User: The target is thymidylate synthase from Flavobacteriaceae.

Target sequence: MIMALQHLTDFCELHLFDRYAILKTFENQLMDSKKVKALQKMFAAHFKASEFVLISDRSHQYQIDLNIYKGPKIPTLKGVAVVSKTPGERDRALQEQSLYDNSFAFFENLDDAVQWAKAFFRY

Starting minibinder: MEDKEIEVIFDFDEDGVIIRQKVRIRRSLFNEEYVYEEAKRFFAFLSERTIRRIVRRVLRRYRKYLR

Here is the predicted structure of the unmutated complex.
């Protein structure tokens, strides 16, 4: 049985599991530093001191301000996966990987990303 | 036995999937078998042949730590 807490905001749907989160940003949003800061507060409230992995589900089309990678690091965030079947999203993920300093992956399906995220943590 | 950790980077870039995996491994545990088991964890969706290819590349890159 998998239990997930769901948060619905004006810019995203966030599903929080024990050691990973799935973020689905809504169509036509701009992911910027302000939104990242709001997400960081939600991560801190849920994960506290526990390490976790973030999965960014890119099934909606939205823009990313790459300056979000210049902000403070989240010490408990061990990796990021990007999930998309949309052409061009792989190339954008490569740009993000070059700016991110921890484990980073791109997958075309969510199940593979979840499997990867779970591999970070032993039972 | 107390020893330092090394940061080992496993790279994979095959059509549709890109992974840069950073794994901290105790230097005393760094050997082919351990690297293979770590690769098997993070690349479980890949064939055995591909996993062993990733391992070979890692062992070559980090050969100064082989015992």
């Amino acid at each position: 049985m998998i239990m997930a807490l769901q948060h619905l905001t004006d810019f995203c749907e966030l599903h929080l599991f024990d050691r990973y989160a799935i973020l689905k940003t809504f169509e036509n949003q701009l992911m910027d530093s302000k939104k990242v800061k709001a997400l960081q507060k939600m991560f801190a409230a849920h994960f506290k001191a526990s390490e976790f992995v973030l999965i960014s589900d890119r099934s909606h089309q939205y823009q990313i301000d790459l300056n979000i990678y210049k902000g403070p690091k989240i010490p408990t965030l061990k990796g990021v996966a990007v999930v998309s079947k949309t052409p061009g999203e792989r190339d954008r993920a490569l740009q993000e990987q070059s700016l991110y300093d921890n484990s980073f992956a791109f997958f075309e399906n969510l199940d593979d990303a979840v499997q990867w995220a779970k591999a970070f943590f032993r039972y | 036995m107390e020893d330092k950790e090394i940061e080992v980077i496993f790279d994979f870039d095959e059509d549709g999937v890109i992974i840069r995996q950073k794994v901290r491994i105790r230097r005393s545990l760094f050997n082919e078998e351990y690297v293979y088991e770590e690769a098997k964890r993070f690349f479980a969706f890949l064939s055995e042949r591909t996993i062993r290819r990733i391992v070979r590349r890692v062992l070559r890159r980090y050969r100064k730590y082989l015992r």

All structures and binding changes here are computed predictions, not measurements.

Binder Lys22 lies against target Asn102 and hydrogen-bonds to Asp101 and Ser103. Is Lys22Trp predicted to harm or help the complex?

Expert: It is predicted to harm it greatly. The mutant has no reliable modelled pose. A bulky indole probably suits this polar target loop poorly, and cannot replace lysine's amino group.

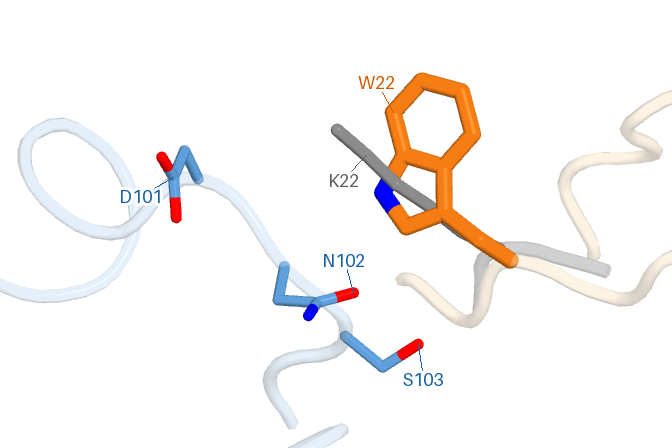
Lys22Trp near target Asp101, Asn102 and Ser103, with the old side chain gray, the new one orange and target residues blue. These views use one predicted model apiece and draw its polar contacts as dashes; the text goes by what most predictions agree on, which may be fewer bonds.

User: Binder Ile19 sits on a strand, touching target Ala105, Phe107 and Trp116. Categorise Ile19Trp: predicted to enhance affinity, reduce it or leave it alone?

Expert: Strongly affinity-reducing, in the prediction. No convincing complex emerges. The site is hydrophobic, but likely too cramped for tryptophan.

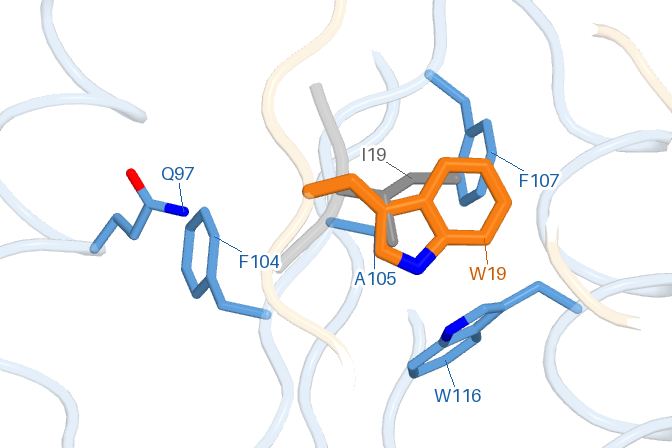
Ile19Trp with target Ala105, Phe107 and Trp116.

User: So if I introduce Ile19Thr against those same residues, does predicted binding go down?

Expert: Yes, it drops sharply, and the binder's placement is again uncertain. Threonine keeps the branched shape, but its hydroxyl is probably costly to bury among nonpolar groups.

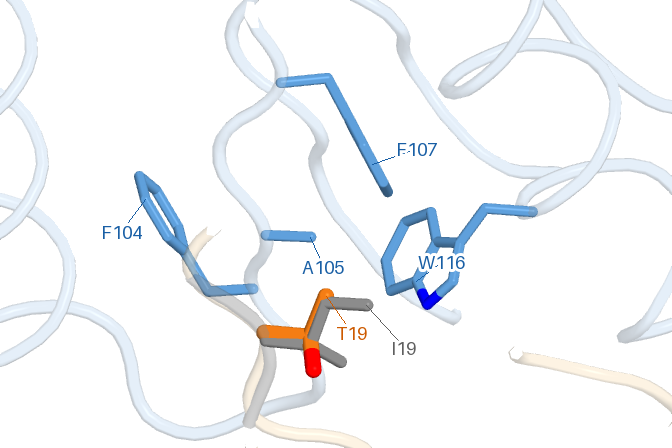
Ile19Thr with target Ala105, Phe107 and Trp116.

User: Binder Gly16, in a loop, only grazes target Arg90 and Phe106 through Glu108. Is Gly16Ile expected to be harmful or helpful?

Expert: Harmful, by prediction. The isoleucine rests on target Arg90, Phe106 and Glu108, and the loop backbone hydrogen-bonds to Arg90, but binder Ile19 and Gln21 stop packing against target Trp116. Losing glycine's flexibility may shift the adjoining strand.

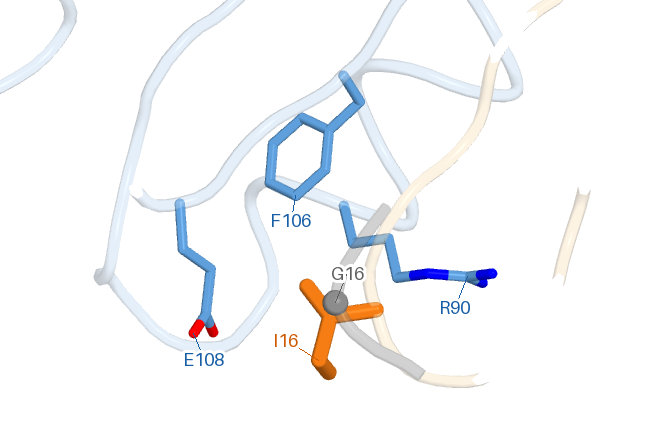
Gly16Ile with target Arg90, Phe106 and Glu108.

User: Binder Gln21 hydrogen-bonds to target Ser103 and Trp116, and rests against Trp116 and Phe120. How would you categorise the predicted effect of Gln21Lys?

Expert: Affinity-reducing, by a wide margin. Lysine touches target Phe120 and bonds to its backbone, but glutamine's hydrogen bonds vanish, as does binder Ile19's contact with Trp116. An amide both donates and accepts hydrogen bonds, which lysine's amino group cannot do, and that probably matters here.

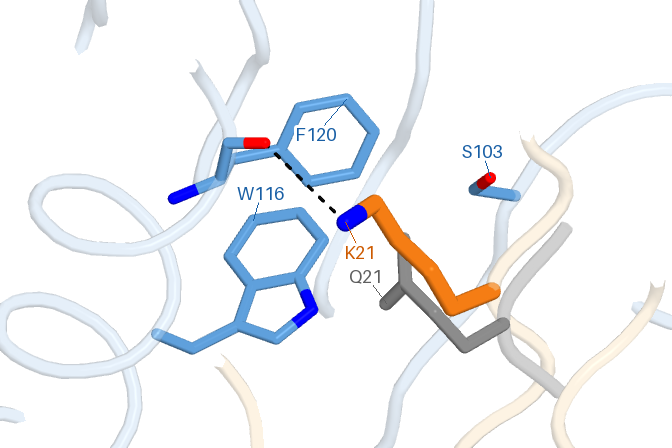
Gln21Lys with target Ser103, Trp116 and Phe120.

User: If I put Ile19Tyr into the binder, where isoleucine meets target Ala105, Phe107 and Trp116, does modelled binding fall?

Expert: Yes, steeply, with no dependable pose. As with tryptophan, the ring is probably too large.

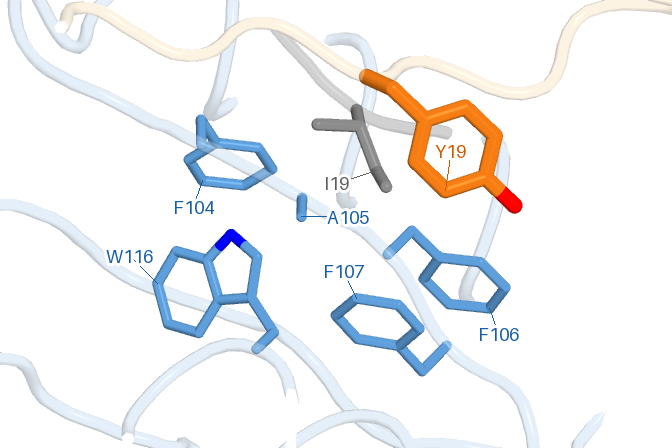
Ile19Tyr with target Ala105, Phe107 and Trp116.

User: Binder Arg20 lies along target Gln97, hydrogen-bonds to the backbone of Gln97, Tyr100 and Asn102, and pairs its own backbone with Phe104. Is Arg20Gly predicted to help or harm?

Expert: The predicted harm is large. The backbone pairing survives, but the side-chain bonds go, and binder Ile19 and Gln21 lose packing too. Binder Phe45 gains a contact with target Asp112. Arginine likely anchors the strand by bonding to the target loop's carbonyls.

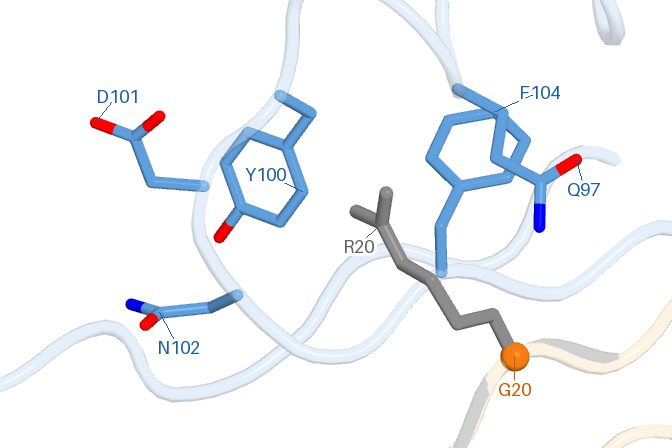
Arg20Gly with target Gln97, Tyr100, Asn102 and Phe104.

User: Binder Glu38, on the helix, has no lasting contact with the target. Which predicted category does Glu38Gln fall into?

Expert: Strongly affinity-reducing. The mutant cannot be placed on the target with confidence. The contacts don't explain this, though the lost negative charge may matter.

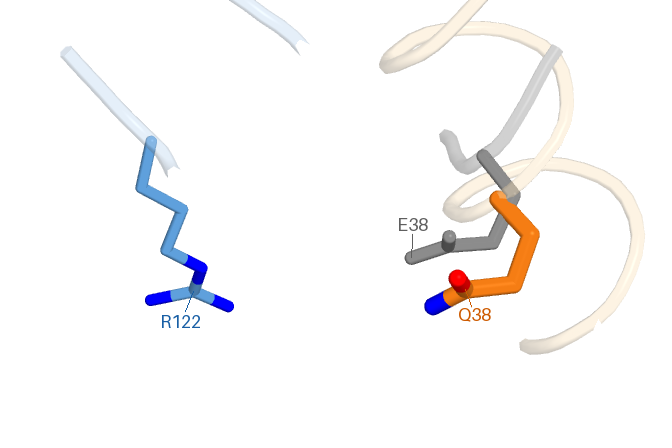
Glu38Gln with target Arg122.

User: Binder Val17 leans on target Phe107. Does Val17Leu bring predicted binding down?

Expert: Yes, it drops. Leucine still touches Phe107, and binder Gly16 and Phe45 gain contacts with target Arg90 and Asp112, but binder Ile19 leaves target Trp116. The longer side chain may nudge the strand out of position.

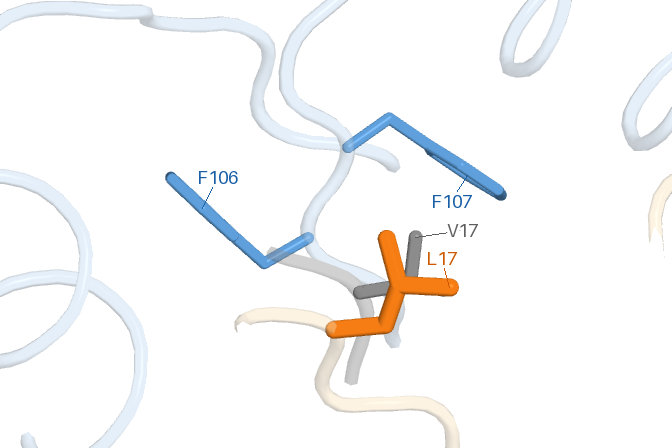
Val17Leu with target Phe106 and Phe107.

User: Is Gln21Gly predicted to be helpful or harmful, given the glutamine's contacts with target Ser103, Trp116 and Phe120?

Expert: Harmful, in the model. Glycine only brushes Ser103. Binder Lys22 gains packing on target Asp101, but binder Ile19 loses target Trp116, and binder Arg41 and Phe42 lose target Ala119. The glutamine seems to help seat both strand and helix.

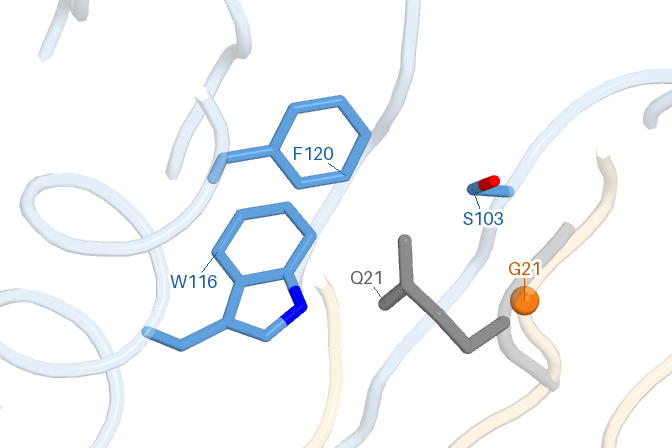
Gln21Gly with target Ser103, Trp116 and Phe120.

User: And how would you categorise Gln21Ala, at the same spot?

Expert: Predicted to be affinity-reducing. Alanine hardly reaches target Ser103 and Trp116. The binder's other contacts hold, which points to the missing glutamine side chain itself as the cost.

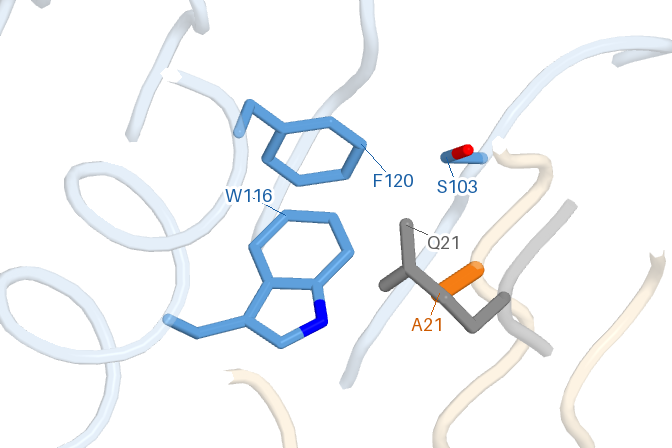
Gln21Ala with target Ser103, Trp116 and Phe120.

User: If I introduce Lys22Arg, where the binder's lysine meets target Asp101, Asn102 and Ser103, does predicted binding go down?

Expert: Yes, a long way, and no trustworthy pose remains. Positive charge alone appears insufficient. Like tryptophan, arginine ends in a broad, flat group that may not fit where slender lysine does.

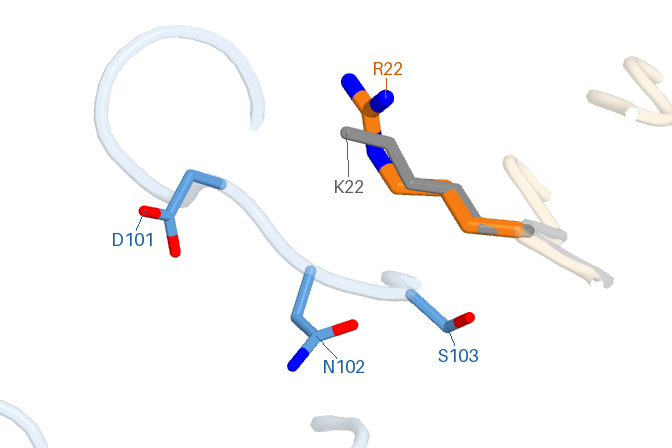
Lys22Arg with target Asp101, Asn102 and Ser103.

User: Is Ile19Val, at the position facing target Ala105, Phe107 and Trp116, expected to harm or help the complex?

Expert: It is predicted to help greatly, and this mutant becomes the parent sequence. Valine keeps Ala105 and Phe107, though packing on Trp116 is not seen here. With no contacts gained, the reason is uncertain. A compact, wholly nonpolar side chain may let the strand settle better, which would fit the results for tryptophan, tyrosine and threonine.

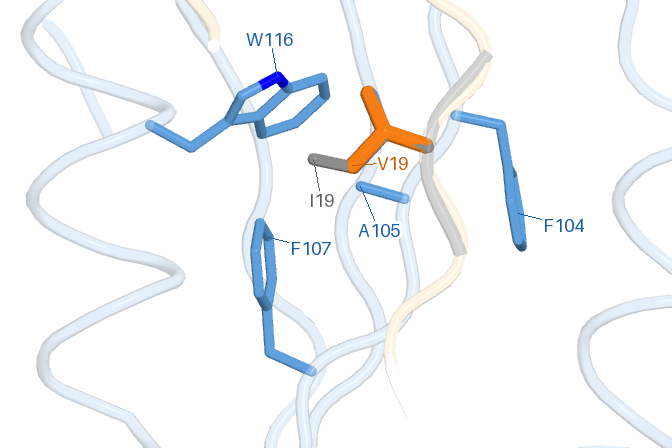
Ile19Val with target Ala105, Phe107 and Trp116.

User: In this parent sequence, binder Glu38 just brushes target Arg122. Categorise the predicted effect of Glu38Leu.

Expert: Strongly affinity-reducing. Leucine makes no lasting target contact, while binder Arg41 moves away from the like charge of target Arg122 and onto Tyr123. Those shifts don't explain the loss. Both replacements for Glu38 remove a negative charge, which may help offset the nearby arginines.

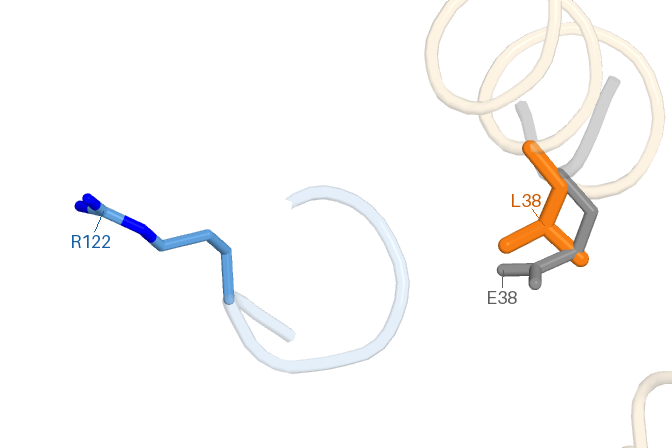
Glu38Leu with target Arg122.

User: Binder Gln21 still bonds to target Ser103 and Trp116, beside Phe120. Does Gln21Met lower predicted binding?

Expert: Yes, it drops heavily. Methionine touches the same residues without the hydrogen bonds, and binder Phe42 comes off target Ala119 and Phe120. As with lysine, a long side chain lacking the amide seems more disruptive than a short one.

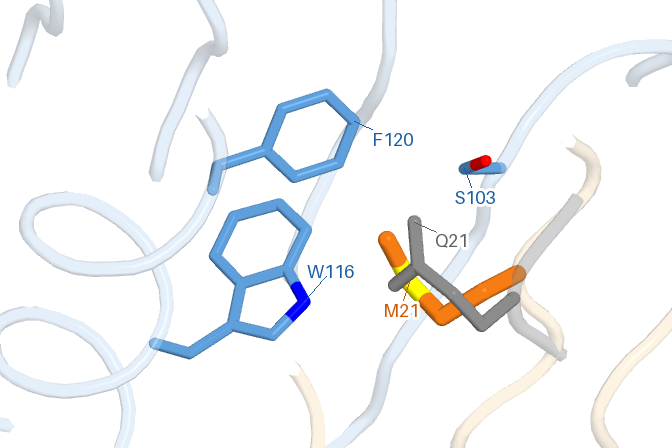
Gln21Met with target Ser103, Trp116 and Phe120.

User: Binder Ala44, in a loop, makes glancing contact with target Gln115. Is Ala44Lys predicted to be harmful or helpful?

Expert: Neither; it is roughly neutral in the model, and the parent sequence keeps alanine. Lysine finds no stable partner and probably faces solvent. Binder Arg41 loses a hydrogen bond to the backbone of target Phe120, at little apparent cost.

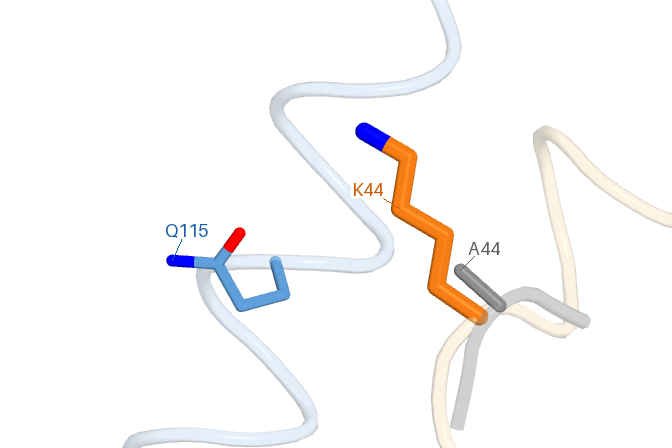
Ala44Lys with target Gln115.

User: Binder Ile18 touches target Arg90, Leu94 and Phe106, and pairs its backbone with Phe106. How would you categorise Ile18Phe?

Expert: Predicted to be affinity-enhancing, so it joins the parent sequence. Phenylalanine keeps those contacts and also reaches target Ala93, Gln97, Phe104 and Ala105, while the backbone of binder Gly16 bonds to Arg90. The ring likely fills a groove between the target's helix and strand that isoleucine leaves partly empty.

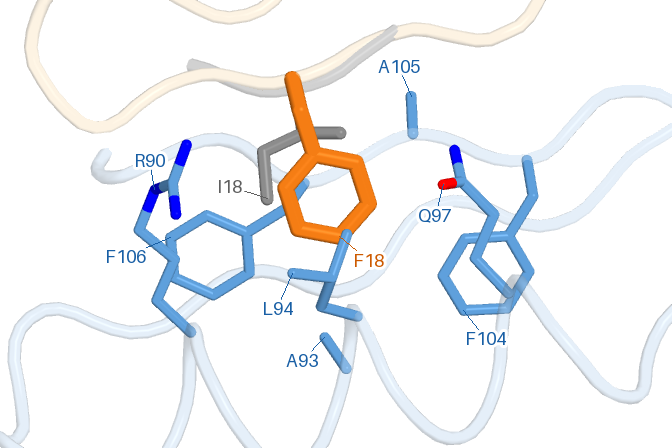
Ile18Phe with target Arg90, Ala93, Leu94, Gln97, Phe104, Ala105 and Phe106.

User: Which design comes out best overall?

Expert: Ile19Val+Ile18Phe, which has a confidently modelled interface and is predicted to bind far better than the start.

Its sequence: MEDKEIEVIFDFDEDGVFVRQKVRIRRSLFNEEYVYEEAKRFFAFLSERTIRRIVRRVLRRYRKYLR

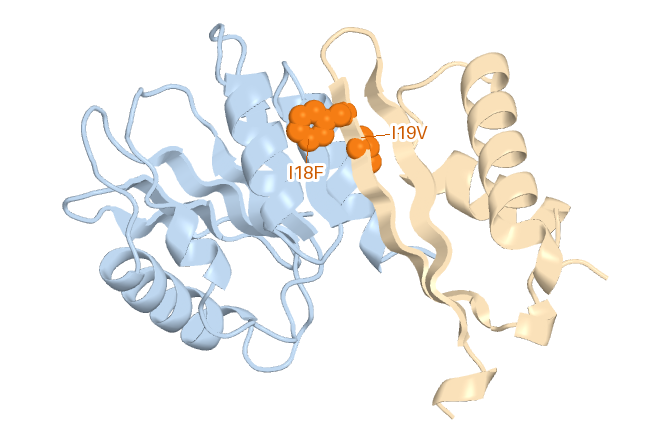
The whole final complex, with the target pale blue, the binder pale orange and the side chains of Ile19Val+Ile18Phe as orange spheres.

User: What does this target want from a binder?

Expert: The predictions favor a binder strand that pairs with the target's backbone at Phe104 and Phe106, with different needs on its two faces. On one face, binder position 18 has room for an aromatic ring, and Arg20 supplies hydrogen bonds to the target loop around Tyr100. Beyond it, lysine is preferred at position 22 over arginine or tryptophan.

On the other face, the predictions favor compact, nonpolar valines at binder positions 17 and 19, against target Phe107. In the final complex Val19 also touches target Trp116. Position 21 does best with glutamine, whose amide bonds to target Ser103 and Trp116.

Around the strand, binder Asp13 forms a salt bridge with target Arg90, binder Arg41 and Phe42 cover target Ala119, and binder Phe45 meets target Phe107, though no mutant tests these positions directly. Binder position 44 tolerates lysine.

The predictions argue against rings or a hydroxyl at binder position 19, added bulk at Gly16 or Val17, and removing the side chain of Arg20 or the amide of Gln21. They also favor keeping binder Glu38, even though it scarcely touches the target.